# Minibinder design against a Marinomonas Fis family transcriptional regulator

Target sequence: MVESSREVTLPACSSLLCIFMKKSDKKIDNALRSALTNVCEAALGKVDGFVWLTHVVNYNAFPNSLKIICVFETDEALANAIGAKQDDFFYLLINRELSAVNIQLNKLRQQVGFDTEEACERSHGGKWNERLAKLQPSMKLH

Starting binder: SAEELIEKIGMLLERAKNPEIMPYIYSTISNMFAKLAKKIETESEREKYEAQVKEFEEIVREYEELNQ

Co-folded model of the target and the binder:
């Protein structure tokens, strides 16, 4: 019994094309998450003040919809990293790891952003779901 | 190395104590656990890291019970 067949049988989806896109989107999603894990692993403990990264994506407009957010603990740590050109480390490594899984970003430097936990606390009370929702394209499951 | 990977998993789990962050790094933590399992292939290496891995697994399990 193939586990993936349950994912292609979403009854709320009005067409089989939505089901097939979700299956192919899942393969891209797994590859993307693996590549970004390698980026996070390489940056932790190497870039002072870097604490985690995540992404938002709408697979109906992939790869241009992909936004990667590299999060630092404080505004000062991020400013120090930018002043030391450590943003270039993230751009180079993200491009390398995405290329290794056959993902090419047309506007890499526009699709990679930097944020801080301090700014999220200040502007959104630490609610990352609210802060990141501005970057997440509408998911169309209709 | 296994030691470096354990350290980095611990760094992410420290941030994941904030439930507002954990959903956004859960897959990264899970993928790092999978990588760690491949690095500790021998019984001796497994025993060396058993307590640390068990602690990390408890943190992840607690999250999964609350959210999945």

All structures and binding changes described here are computed predictions, unconfirmed by measurement.

## T28I + F33L

In binder helix 2, T28 rests against target T37 and C40, while F33 makes no lasting contact. Against the starting design, the first reference, the predicted binding advantage goes to the mutant. I28 also reaches target L53, probably because a larger nonpolar side chain fills this site better, although the replacements are not tested separately. L33 stays clear of the target. Both are carried into the new reference.

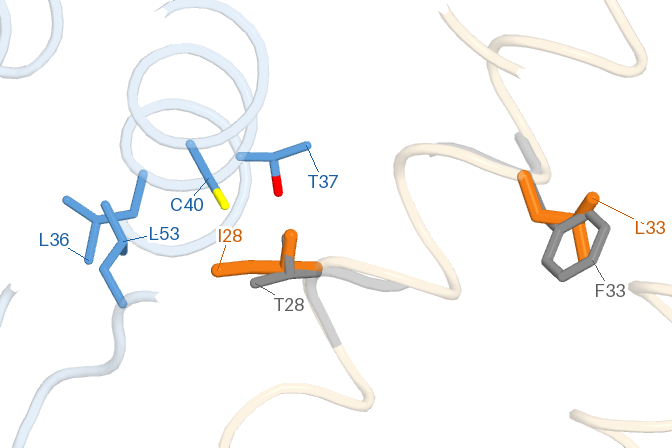
T28I + F33L near target T37, C40 and L53, with old side chains gray, new ones orange and target residues blue. Throughout, dashed lines are the polar contacts of just the one model drawn; the description keeps to bonds found in a majority of the models.

## I25P + N31D

On the same helix, I25 lies against target W52, and N31 hydrogen-bonds to target T37. These replacements are expected to lower affinity sharply, and no reliable binding arrangement emerges. Proline may distort the helix, while aspartate lacks asparagine's hydrogen-bond donor.

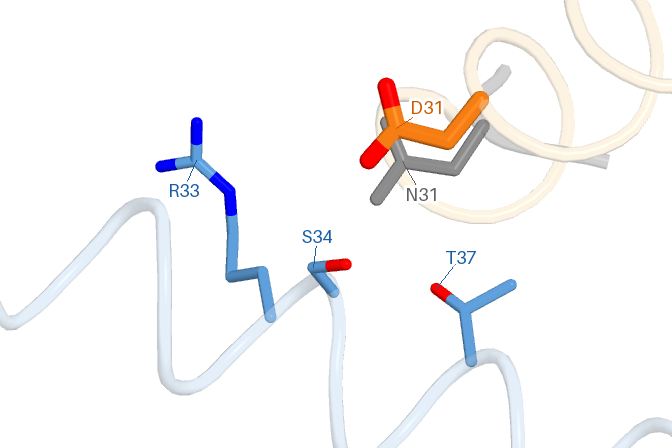
N31D overlaid on the reference pose, beside target R33, S34 and T37.

## Y24H + S44E

Binder Y24, in helix 2, touches target T54, W128, N129 and L132, and its backbone hydrogen-bonds to T54. Binder S44, in helix 3, has no steady partner. Modelled binding moves neither up nor down appreciably, so the reference stands. H24 gives up W128 but hydrogen-bonds to N129, possibly an even trade.

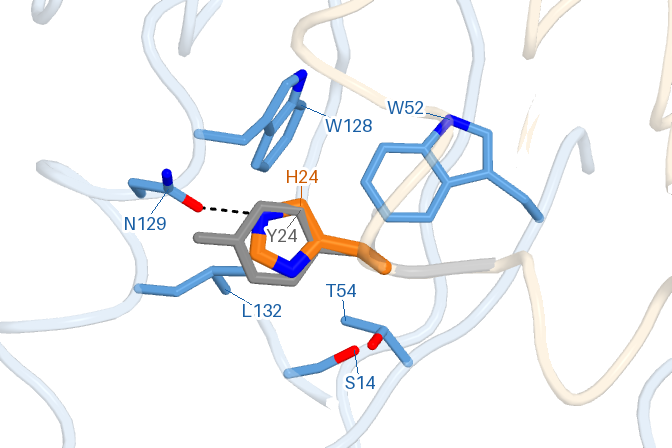
Y24H among target T54, W128, N129 and L132.

## M11W + Y24L

M11, in binder helix 1, leans on target L44, and binder Y24 sits between target T54 and L132. The predicted interaction loses much of the reference's strength, and the mutant cannot be placed confidently. Tryptophan may be too bulky, or leucine a poor substitute for a flat ring.

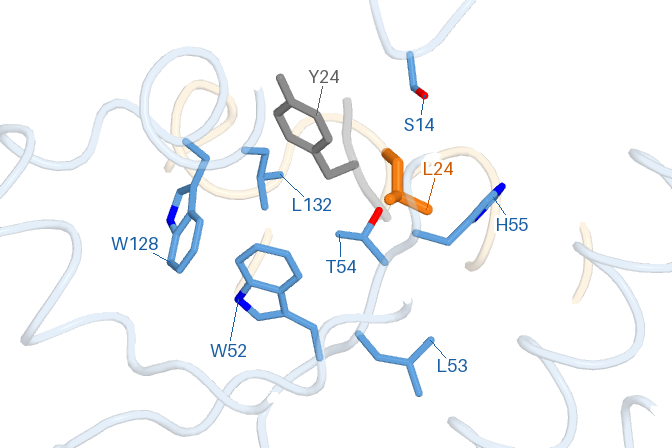
Y24L overlaid on the reference pose, near target T54, W128 and L132.

## R15F + K35R

R15, in binder helix 1, lies against target V51 and W52 and forms salt bridges with E73 and E117. Binder K35, in helix 2, pairs with target E41. Predicted binding is roughly a tie, and the reference is retained. F15 touches all four former partners without the salt bridges. R35 keeps its bridge, touches target T37 and hydrogen-bonds to N38. These contacts may offset the lost charge pairs.

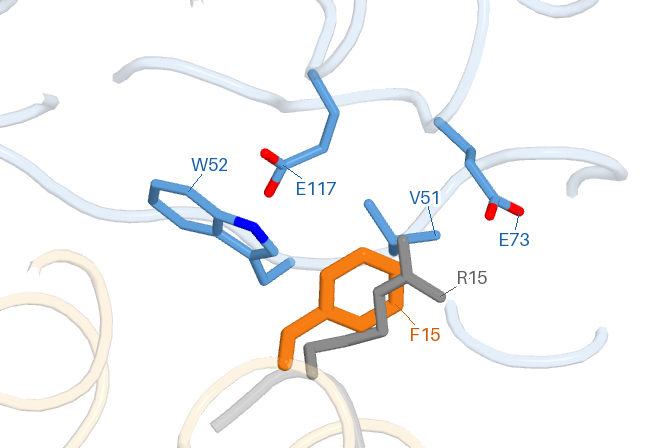
R15F beside target V51, W52, E73 and E117.

## R15Y + P23D

Binder R15, which bridges target E73 and E117, is replaced along with P23, a helix 2 residue without steady contacts. The pair is expected to lower affinity. Y15 hydrogen-bonds to target E73, and D23 finds no partner. Binder L12 loses target W52, while binder Y24 loses W128 and its bond to T54. Since phenylalanine is tolerated alongside K35R, these wider losses may matter more than the missing charge.

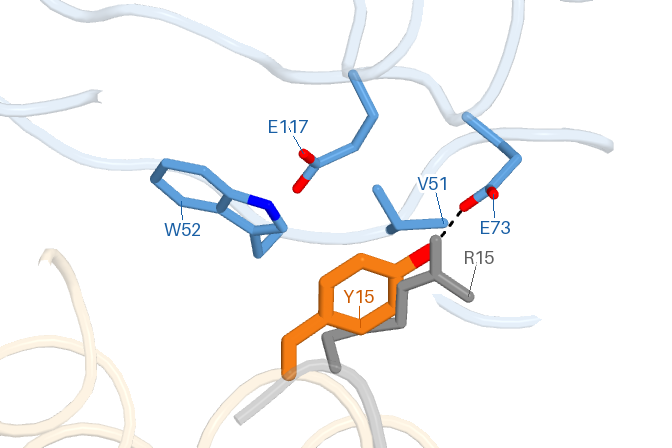
R15Y beside target V51, W52, E73 and E117.

## M11L + M32R

Binder M11 touches target L44, and M32, in binder helix 2, touches target E41. Modelled binding moves steeply downward, with no dependable pose. Arginine could in principle pair with E41, but may fit poorly between the helices; branching at binder position 11 could also be responsible.

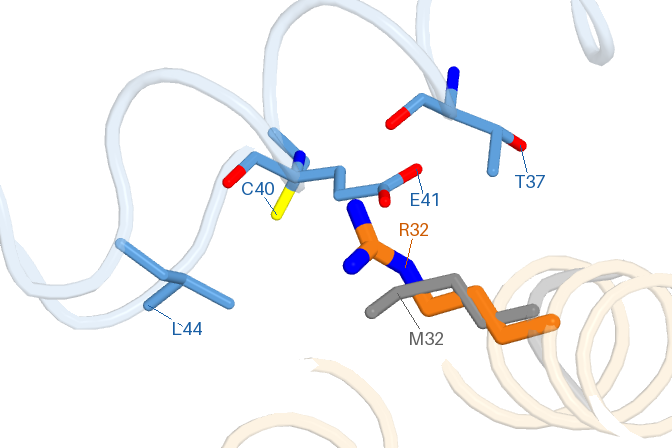
M32R overlaid on the reference pose, near target T37, C40, E41 and L44.

## M11F + P23L

Binder M11, the neighbor of target L44, changes together with the non-contacting P23. The computed interaction is far weaker than the reference's, and its geometry is uncertain. A rigid ring may fit less readily than flexible methionine, or removing proline may alter the start of helix 2.

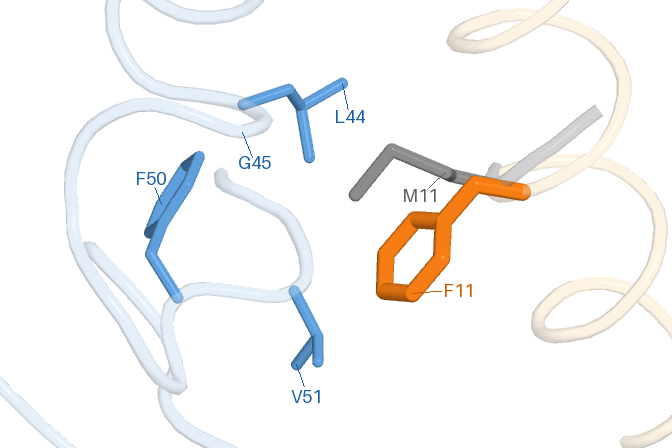
M11F overlaid on the reference pose, near target L44, G45 and V51.

## I28K + Q68D

Binder I28 nestles against target T37, C40 and L53, whereas the terminal Q68 has no steady partner. The predicted advantage lies heavily with the reference, and the mutant has no convincing pose. Burying lysine's charge in this largely nonpolar site is the likeliest cost.

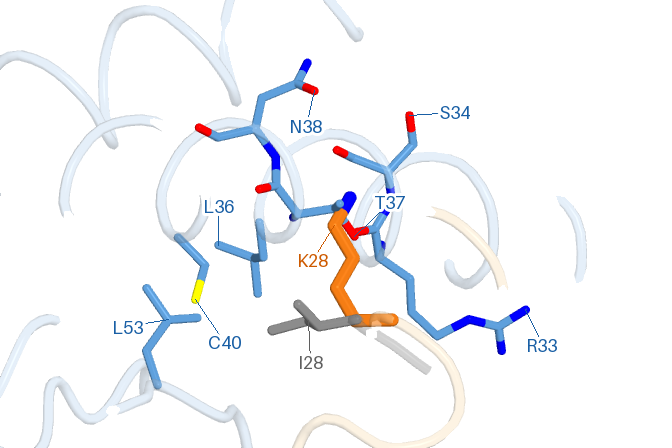
I28K overlaid on the reference pose, among target T37, C40 and L53.

## M11Q + I21D

Binder M11 contacts target L44, and I21, in the loop before helix 2, covers target W52. These replacements are expected to lower affinity greatly. Q11 only grazes L44, D21 touches target W128 instead of W52, and binder Y24 loses W128. Polar side chains probably cover these hydrophobic surfaces poorly.

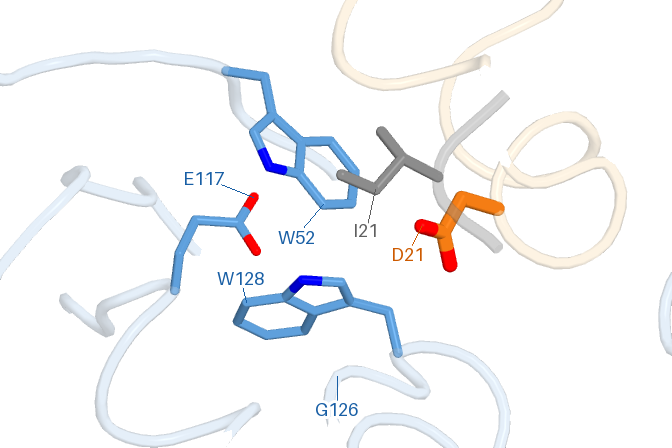
I21D near target W52, E117, G126 and W128.

## S27H + Y63S

S27, in binder helix 2, touches target R33, while Y63, in helix 3, has no lasting contact. Modelled binding moves downward. Yet H27 hydrogen-bonds to target R33 and the backbone of C13, so the contacts do not explain the decline. Losing tyrosine might weaken the binder's own packing.

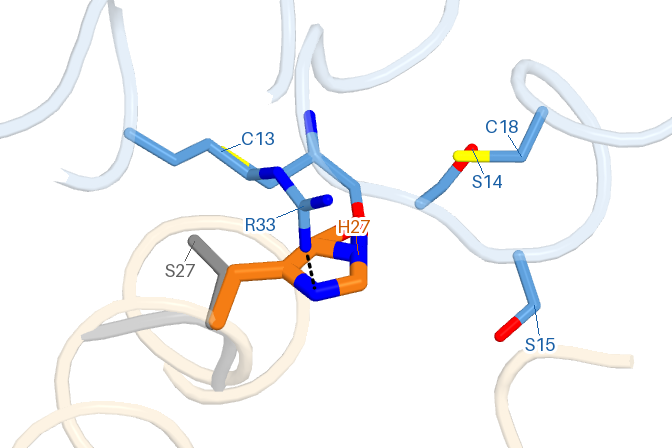
S27H near target C13, S14 and R33.

## L12R + R15I

In binder helix 1, L12 fits among target C40, L44 and W52, and R15 pairs with target E73 and E117. The predicted interaction loses a great deal of strength, and no trustworthy complex results. The mutant probably puts a charge into a hydrophobic patch while removing one that suits the glutamates.

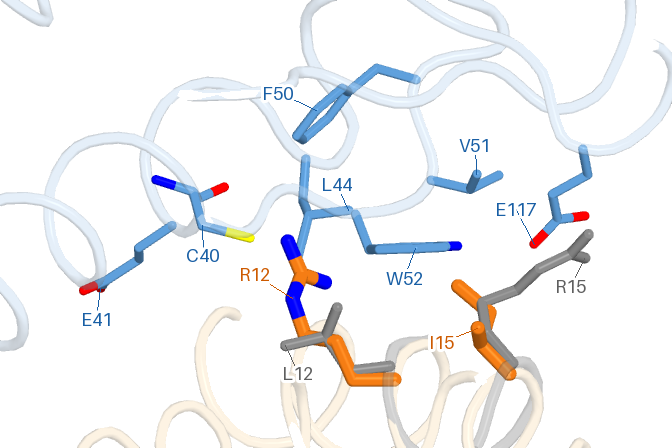
L12R + R15I overlaid on the reference pose, near target C40, L44, W52 and E117.

## Y24F + I28Q

Binder Y24 spans target T54, W128, N129 and L132, and binder I28 meets T37, C40 and L53. Predicted binding is about level, leaving the reference in place. F24 keeps tyrosine's contacts and adds target P11, suggesting that the hydroxyl is dispensable. Q28 hydrogen-bonds to the backbone of target L53, which may let this site accept a neutral polar group.

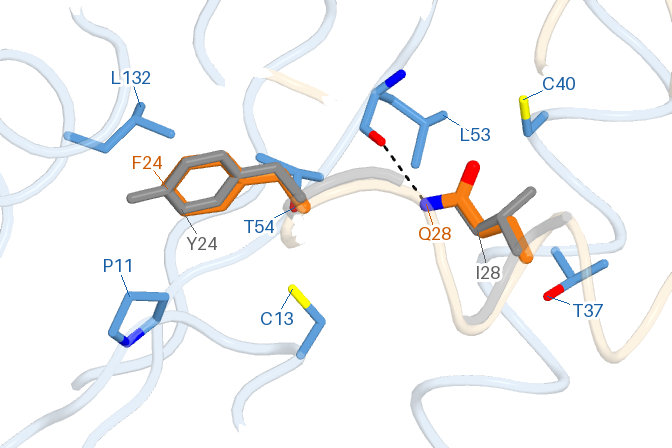
Y24F + I28Q near target P11, T37, C40, L53 and T54.

## E20F + I21V

In the binder loop, E20 merely brushes target G126 through N129, while I21 rests on target W52. The replacements are expected to reduce affinity severely, and the placement becomes unreliable. Valine may be too short to cover W52, or phenylalanine may disturb the loop.

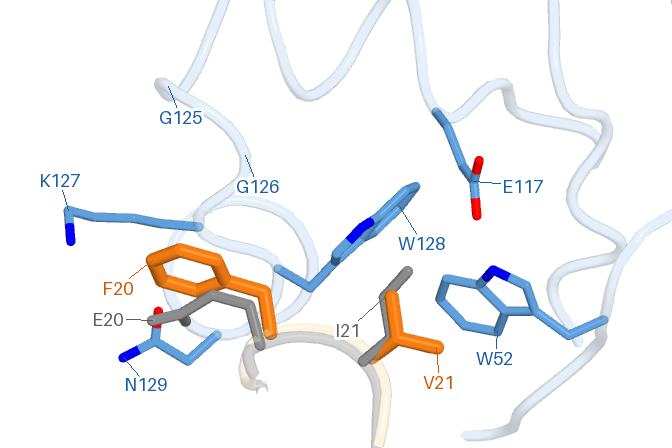
E20F + I21V overlaid on the reference pose, near target W52, G126, K127 and W128.

## I21F + M22H

Binder I21 contacts target W52, but M22, at the start of helix 2, has no steady partner. Modelled binding moves far downward. F21 turns to target G126 and K127, and H22 takes over at W52. Binder L12 and R15 both lose W52, and Y24 loses its bond to target T54, suggesting that the new rings unsettle the central packing.

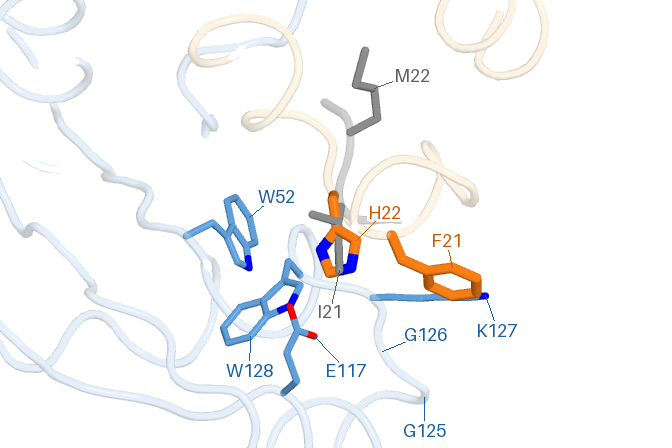
I21F + M22H near target W52, G126, K127 and W128.

## Y24H + Y49F

Binder Y24, against target T54 and W128, changes together with Y49, a helix 3 residue without steady contacts. The predicted interaction gains strength over the reference. H24 again hydrogen-bonds to target N129, and the pose shifts, with F49 reaching target V8 and binder Y26 reaching target C13. Because Y24H ties when paired with S44E, the more hydrophobic F49 may contribute, although it is never tested alone. Both replacements enter the new reference.

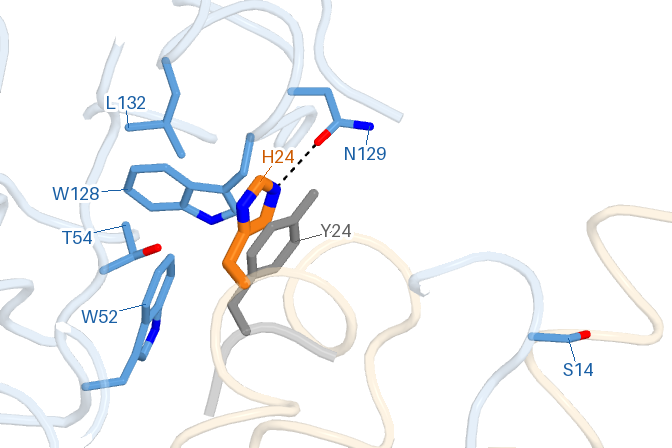
Y24H among target T54, W128, N129 and L132.

## E20D + E57P

Binder E20 now touches target G126 and K127, and E57, in helix 3, touches target P11. The predicted advantage goes to the reference. The pose shifts, the shorter D20 retains only K127, and P57 leaves P11 and scarcely reaches target R6. Proline probably disrupts helix 3, though the lost loop contact may also count.

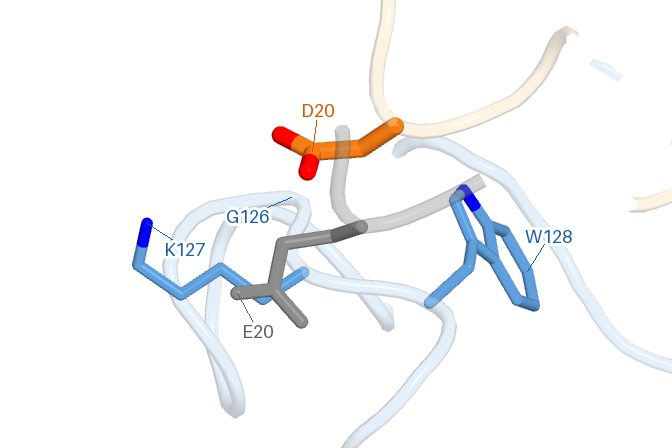
E20D beside target G126, K127 and W128.

## The final design

The best design overall carries Y24H + T28I + F33L + Y49F. It is predicted to bind far better than the starting design, with a confidently modelled interface.

Final binder: SAEELIEKIGMLLERAKNPEIMPHIYSIISNMLAKLAKKIETESEREKFEAQVKEFEEIVREYEELNQ

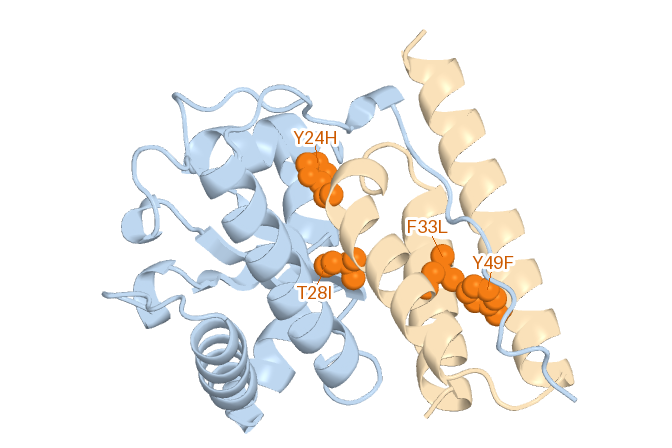
The final complex, with the target pale blue, the binder pale orange and side chains differing from the start as orange spheres.

## What the target asks of a binder

The predictions favor a hydrophobic center, with binder L12, I21 and I25 covering target W52, and binder I28 against target T37, C40 and L53. Position 28 also appears to accept glutamine. At binder position 24 they favor a ring, whether histidine, tyrosine or phenylalanine, with the backbone bonded to target T54.

Around this center, binder R15 pairs with target E73 and E117, though phenylalanine is tolerated there alongside K35R. Binder K35 pairs with target E41, and binder S27 and N31 hydrogen-bond to target R33 and T37. The final model also lays binder Y26, L33, F49 and further helix 3 residues along the target's N-terminal stretch, from V8 to L16.

The predictions disfavor new charges at binder positions 12, 21, 28 and 32, and new prolines within helices. Every mutant that replaces binder I21 or M11 fares much worse, although M11 is not among the final model's main contacts. Since replacements always come in pairs, each of these single-position preferences remains an inference.